# Side-chain swaps in a minibinder against PriB

The target was replication restart protein PriB from Vibrio vulnificus.

Target sequence: MTNRMELSGTVVKDPIRSQSPAGISHCRFWLEHRSVVVEADLPRQVFCRMPVVVSGKGSQDITQQIVLGSNIKVSGFVAYQTGRNGVGKLVLHADDIIHI

Starting binder: GSSYEEYSQEQINAAMDAAKDVAEEVAEEVSKNGATLEVEDDDEFGMLDVTLTKNGEKEIFSLDSVYKYNLVEFIKDSSGRKELKQFFLDKANQ

Computed backbone of the complex, before any changes:
Amino acid sequence: MTNRMELSGTVVKDPIRSQSPAGISHCRFWLEHRSVVVEADLPRQVFCRMPVVVSGKGSQDITQQIVLGSNIKVSGFVAYQTGRNGVGKLVLHADDIIHI
Amino acid sequence: GSSYEEYSQEQINAAMDAAKDVAEEVAEEVSKNGATLEVEDDDEFGMLDVTLTKNGEKEIFSLDSVYKYNLVEFIKDSSGRKELKQFFLDKANQ
């Protein structure tokens, strides 16, 4: 089974850096993607904002240069994360980041 | 097949509420030492953020209800709640 997603875009809000009480580090940010793709033989303008989290021991090292306005390509797996309001959100759990 | 444990929204809410209650209890206690402890939901990432501010510096502690070591399992009993309370107290008093 495969769960791997890649997306490039621009970071549109200041990243949130935090850690859990157990010491698990997190960096959370939003990646805005804009492009033109061909779908059903027609050009389509695409826009999305993807919530991205980088978690764990290496998260600070691979995210340390990410700021508002960074242009990056992220890769990882996708999963729903549910908080108090009952609507699960699809989040990209990134483990690879390339600055463009 | 494998079995996945899915938490109900009620279980997630109870865990987040308990953690929020713990953090707010600490916030009231540490305010007399000039520290602030603020609690905010981050629904987009399924986290509860507890922001400690002291001496002009901020540190964010995030709690979540995903993966195998998640808030729902941790906060189920008084032992976990006491541990979380002590964690925030220790951080505020450093």
């Amino acid at each position: 089974m495969t769960n791997r997603m890649e997306l490039s875009g621009t970071v549109v809000k200041d990243p949130i850096r935090s850690q859990s009480p157990a010491g698990i580090s997190h960096c959370r940010f939003w990646l805005e993607h804009r492009s033109v793709v061909v779908e059903a033989d027609l050009p389509r303008q695409v826009f999305c904002r993807m919530p991205v989290v980088v978690s764990g021991k290496g998260s600070q090292d691979i995210t340390q240069q990410i700021v508002l306005g960074s242009n990056i390509k992220v890769s990882g797996f996708v999963a729903y994360q549910t908080g108090r309001n009952g609507v699960g959100k699809l989040v990209l759990h990134a483990d690879d980041i390339i600055h463009i | 097949g494998s079995s996945y444990e899915e938490y109900s929204q009620e279980q997630i809410n109870a865990a987040m509420d308990a953690a929020k209650d713990v953090a707010e209890e600490v916030a009231e206690e540490v305010s007399k030492n000039g520290a602030t402890l603020e609690v905010e939901d981050d629904d987009e990432f399924g986290m509860l953020d507890v922001t400690l501010t002291k001496n002009g510096e901020k540190e964010i502690f995030s709690l979540d209800s995903v993966y195998k070591y998640n808030l729902v399992e941790f906060i189920k009993d008084s032992s976990g709640r006491k541990e979380l309370k002590q964690f925030f107290l220790d951080k505020a008093n450093q």

All structures and binding outcomes here were predicted, and none was checked by experiment.

## Around the target's Arg28

The first mutant carried Asp49Tyr, on the binder's second strand, where the aspartate had formed a salt bridge with target Arg28. In the prediction it looked like a worse binder than its parent, the starting design. The tyrosine lay against target Ile16 and Ser18, but Arg28 lost its bridges to both binder positions 49 and 42. The added packing probably could not replace that charge pairing.

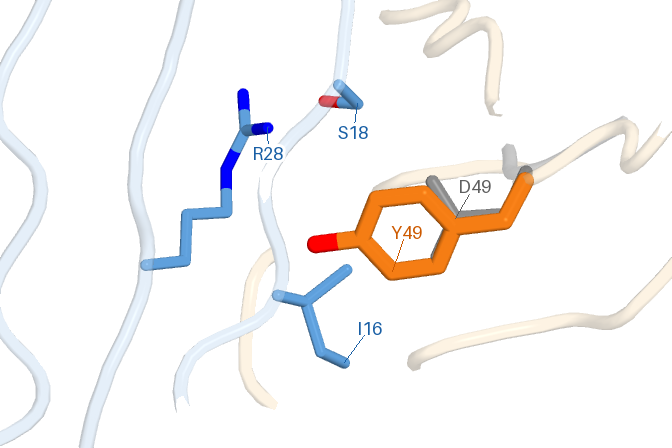
Asp49Tyr with target Ile16, Ser18 and Arg28, showing the old side chain in gray, the new one in orange and target residues in blue. Each close-up shows one of several predicted models, with close polar atoms joined by dashes; only those that persist from model to model count as bonds in the text.

Glu44Asp+Phe45Asp changed a binder loop in which Glu44 had touched target Trp30 and paired with Lys89, while Phe45 had rested on target Arg28, Pro51, Val52, Val53 and Val91. Grafting these onto the parent greatly loosened its predicted grip. Asp44 paired with target Lys13 and Asp45 with Arg28, but the ring's hydrophobic contacts vanished. That was the likeliest cost, though neither swap was tested alone.

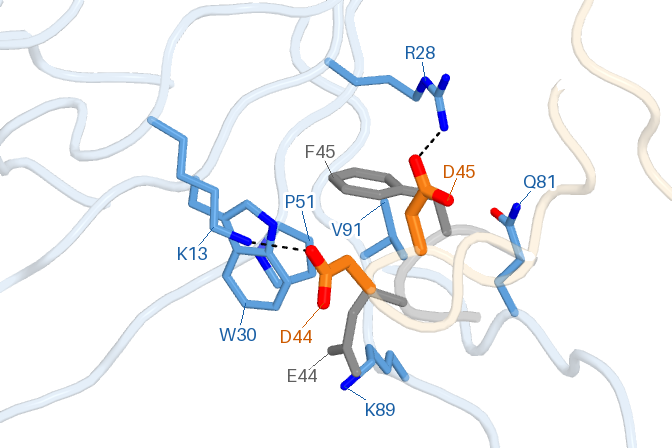
Glu44Asp+Phe45Asp with target Lys13, Arg28, Trp30, Pro51, Lys89 and Val91.

Asn13Asp+Asp43Glu+Asp49Thr replaced two binder residues that had grazed target Arg84 and its neighbours, plus the aspartate bridging to Arg28. The computed call was weaker binding than the parent's. Asp13 hydrogen-bonded to the target's Asn85 backbone, Glu43 touched target Val87, and Thr49 offered Arg28 only a hydrogen bond. The lost charge at position 49 was again a suspect.

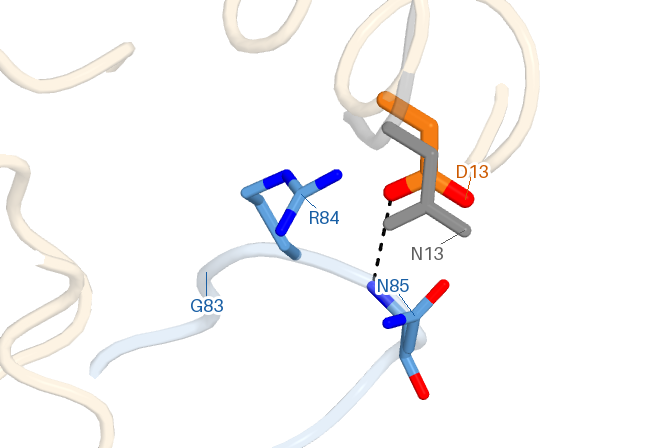
Asn13Asp with target Gly83, Arg84 and Asn85.

## The target's Ser18 strand and Pro21

Next came Ser62Tyr+Tyr67Val+Phe87Trp. Ser62, on the binder's third strand, had hydrogen-bonded to target Ser18 and paired backbones with Gln19; loop residue Tyr67 had brushed target His93, and Phe87, on the third helix, had covered target Pro21. This mutant was predicted to fall far short of the parent. It could not be placed reliably on the target, so crowding at the paired strands was only a guess at the cause.

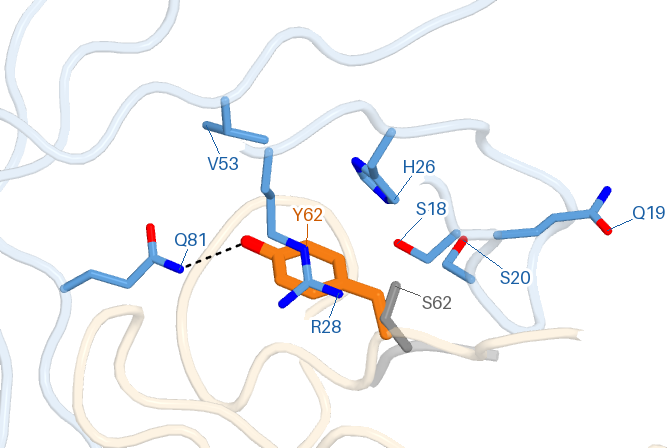
Ser62Tyr with target Ser18, Gln19, Ser20, His26 and Arg28.

Asp64Thr+Phe87Ala altered a binder loop residue that had skimmed target His26, and the ring over target Pro21. Given these swaps, binding was expected to diminish. Thr64 grazed target Gln81 and Ala87 still reached Pro21, but binder Phe45 slipped off target Val52 and Val91, suggesting an indirect cost.

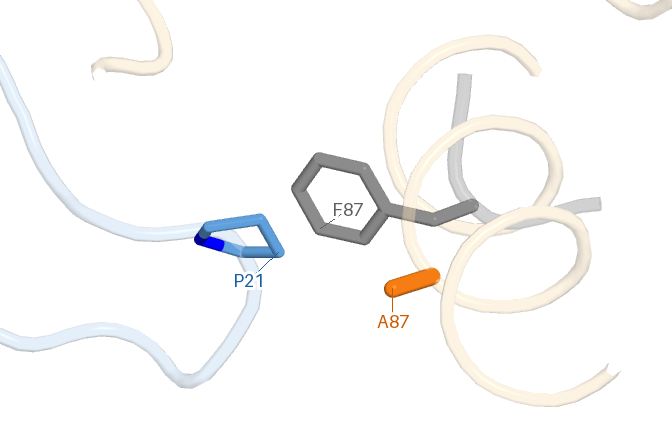
Phe87Ala with target Pro21.

Asn13Trp+Ser62Met replaced the first-helix asparagine near target Gly83 and Arg84, and the serine bonded to target Ser18. As modelled, it looked like a much poorer binder than the parent. No trustworthy bound arrangement emerged. Both mutants with a bulky residue at binder position 62 had now behaved this way, hinting at limited room, although neither isolated that swap.

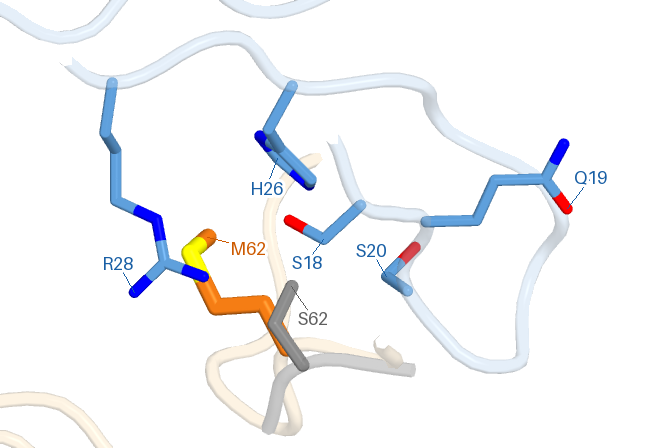
Ser62Met with target Ser18, Gln19, Ser20, His26 and Arg28.

Asn13Asp was then tried alone, at the fringe of target Gly83 and Arg84. Adding it to the parent left the predicted grip about the same. The hydrogen bond to the target's Asn85 backbone reappeared without evident benefit, which pointed to Asp43Glu or Asp49Thr as the liability in the earlier triple mutant.

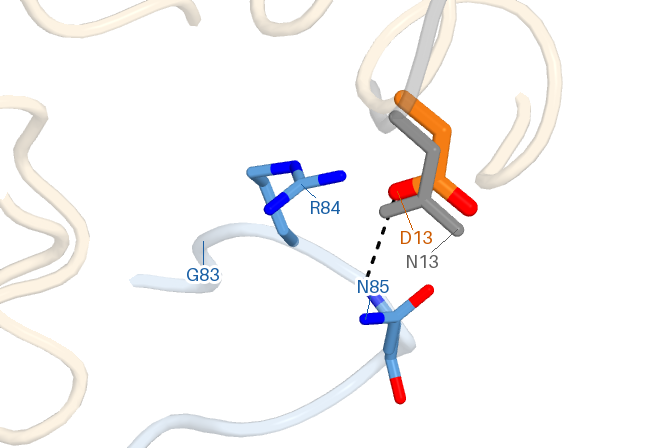
Asn13Asp with target Gly83, Arg84 and Asn85.

Ser62Asp put an acid in place of the serine that met target Ser18 and Gln19. Computed binding came out essentially unchanged from the parent's. The aspartate kept the backbone pairing and hydrogen-bonded to both target Ser18 and His26. A short polar side chain apparently fitted, though the extra contacts brought no clear gain.

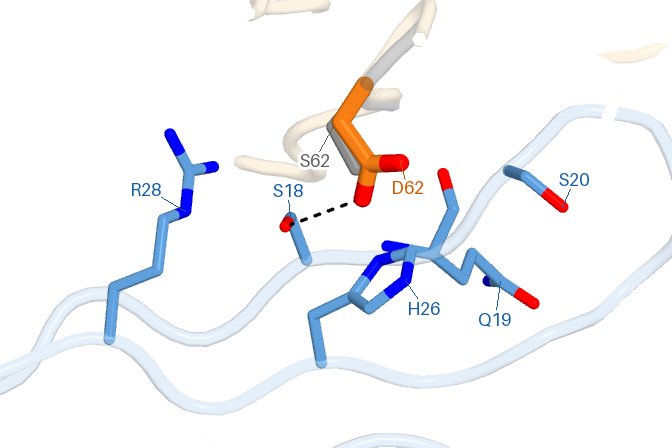
Ser62Asp with target Ser18, Gln19, Ser20, His26 and Arg28.

Phe87Asp exchanged the ring lying on target Pro21 for a carboxylate. The mutant roughly matched the parent in predicted binding. Asp87 still touched Pro21, so the ring seemed dispensable, and its loss alone was an unlikely explanation for the Asp64Thr+Phe87Ala result.

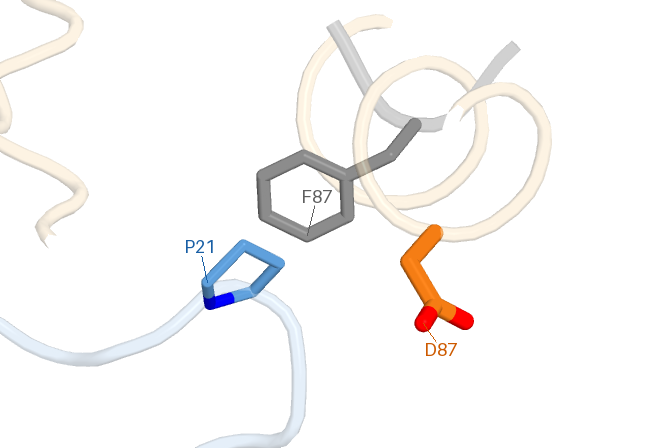
Phe87Asp with target Pro21.

## The target's Arg84 and the binder's first helix

Lys20Asp, still on the starting design, replaced a first-helix lysine whose positive charge had sat close to target Arg84. With this swap, binding was expected to improve, and the mutant became the parent. Asp20 formed a salt bridge with Arg84, joining binder Asp17 and Asp41. Turning repulsion into attraction was the probable reason.

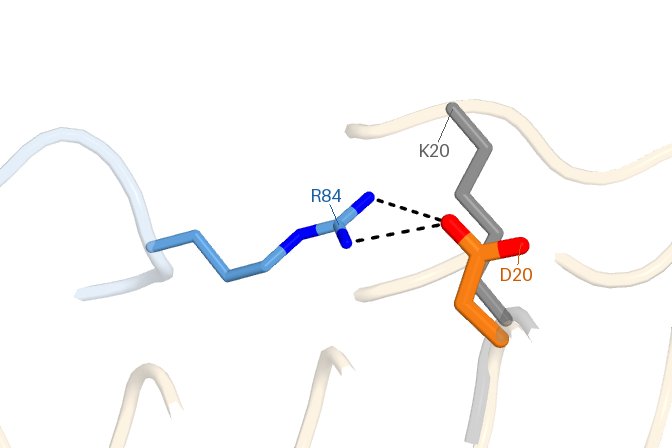
Lys20Asp with target Arg84.

Asp20Glu+Phe61Tyr+Phe74Tyr lengthened that new partner of Arg84 and changed two binder rings: Phe61 had only brushed target Gln19, and Phe74, on the second helix, had made no lasting contact. In the prediction this looked like a better binder than the parent, and all three swaps were carried forward. Glu20 kept the salt bridge, Tyr61 settled against Gln19, and Tyr74 stayed out of the interface. Longer reach or closer packing could have helped, but their effects were not separated.

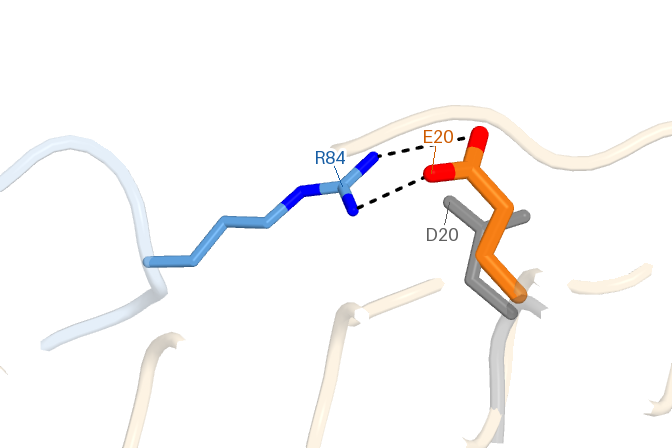
Asp20Glu with target Arg84.

In Met16Tyr+Tyr69Pro, the helical methionine had lain against target Gly83 and Arg84, and the loop tyrosine against target Pro21 and Ala22. Grafting the pair onto the parent tightened its predicted grip, making this the new parent. Tyr16 covered the same residues as the methionine, while Pro69 kept only Ala22. The contacts did not explain the gain, though proline may have stiffened the loop.

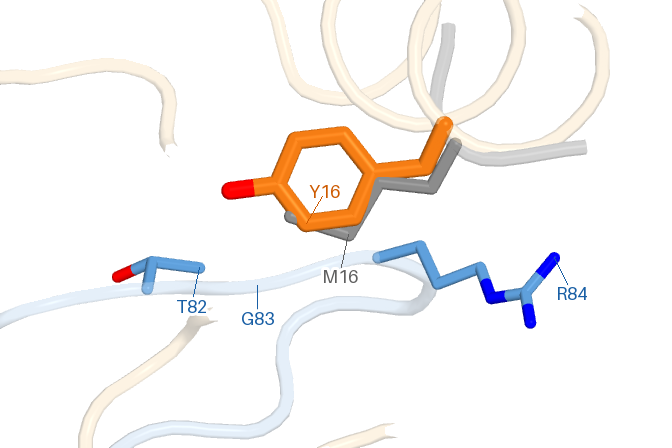
Met16Tyr with target Thr82, Gly83 and Arg84.

## The binder's sheet and its neighbours

Asp41Gln+Gly46Arg+Ile60Lys changed three binder strands. Asp41 had bridged to target Arg84, Gly46 had skirted target Gln81 to Gly83, and Ile60 had touched target Ser18 and paired backbones with Gln19. The set was predicted to underperform the parent. Arg46 hydrogen-bonded to the target backbone at Gln81 and Lys89, and Lys60 reached target Ile16. However, Gln41 traded its salt bridge for a hydrogen bond, and binder Phe45 lost its backbone bond to Gln81. Making the binder more positive probably suited this basic surface poorly.

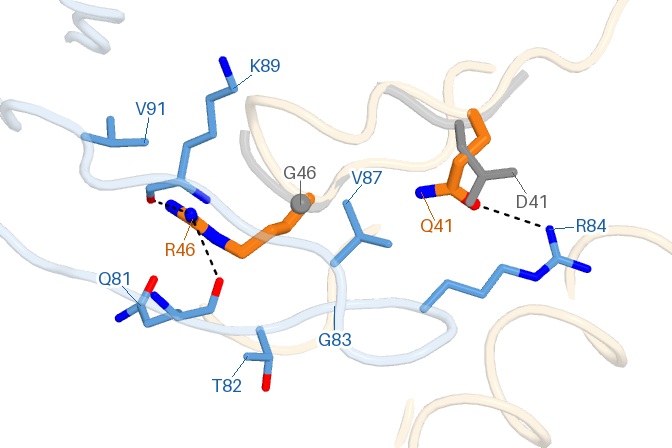
Asp41Gln+Gly46Arg with target Gln81, Thr82, Gly83, Arg84 and Lys89.

Tyr16Met+Tyr61Phe+Val72Ile reverted the tyrosine on target Gly83 and Arg84 and the one on target Gln19, and changed a second-helix valine outside the interface. Given these swaps, expected binding was about the same, and the parent was retained. Met16 covered the same target residues, Phe61 drew back from Gln19, and Ile72 made no steady contact. Neither tyrosine seemed essential, so the earlier gains may have owed more to their companion swaps.

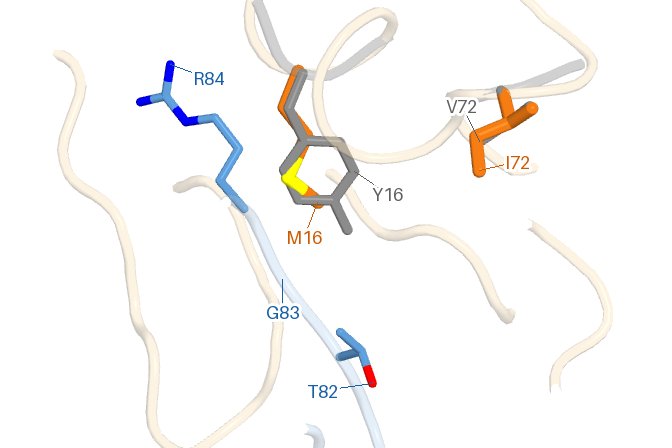
Tyr16Met+Val72Ile, drawn with target Thr82, Gly83 and Arg84.

Asp41Tyr+Met47Asp+Tyr61Arg replaced an acid paired with target Arg84, a methionine resting on target His26 and Arg28, and the tyrosine against target Gln19. As modelled, it looked like a far worse binder than the parent. No dependable placement was found, leaving the cause open, though losing a salt bridge and nonpolar packing together was plausibly too much.

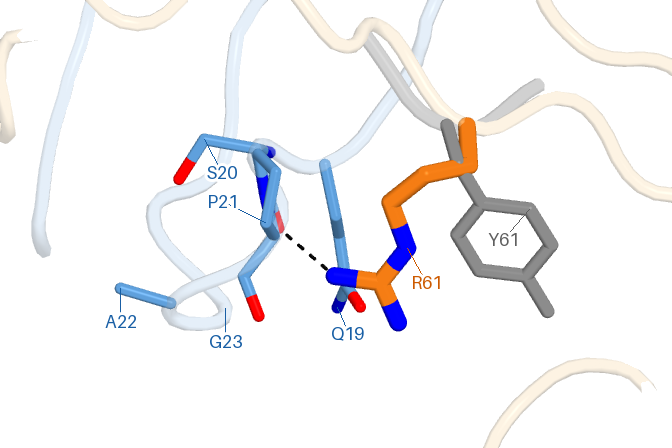
Tyr61Arg with target Gln19, Ser20, Pro21, Ala22 and Gly23.

## The whole interface

The best design carried Met16Tyr+Lys20Glu+Phe61Tyr+Tyr69Pro+Phe74Tyr. It was predicted to bind far better than the start, with a confidently modelled interface.

Final binder: GSSYEEYSQEQINAAYDAAEDVAEEVAEEVSKNGATLEVEDDDEFGMLDVTLTKNGEKEIYSLDSVYKPNLVEYIKDSSGRKELKQFFLDKANQ

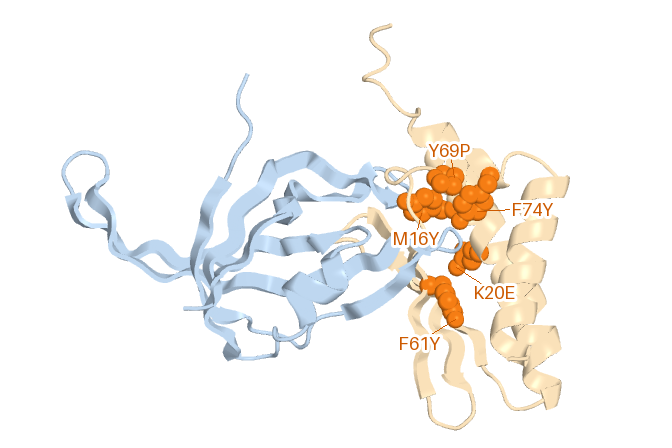
The final complex, with the target in pale blue, the binder in pale orange and side chains that differ from the start as orange spheres.

The predictions favored acids around the target's arginines: binder Asp17, Asp41 and either Asp or Glu at position 20 for Arg84, and binder Asp42 and Asp49 for Arg28. Single swaps supported this at positions 20 and 49. The best design also kept binder Phe45 on the target's hydrophobic patch from Pro51 to Val53 and Val91, Glu44 against target Lys89, and the backbones of positions 60 and 62 paired with target Gln19.

Binder position 62 accepted a short polar side chain, position 87 needed no ring, and proline at 69 was promising but never tested alone. The predictions argued against positive charge beside target Arg84, against removing the acids that met either arginine and, less certainly, against bulk at binder position 62 or an acid in place of Phe45. Extra contacts alone were a poor guide to predicted binding; matching the target's charges was a better one.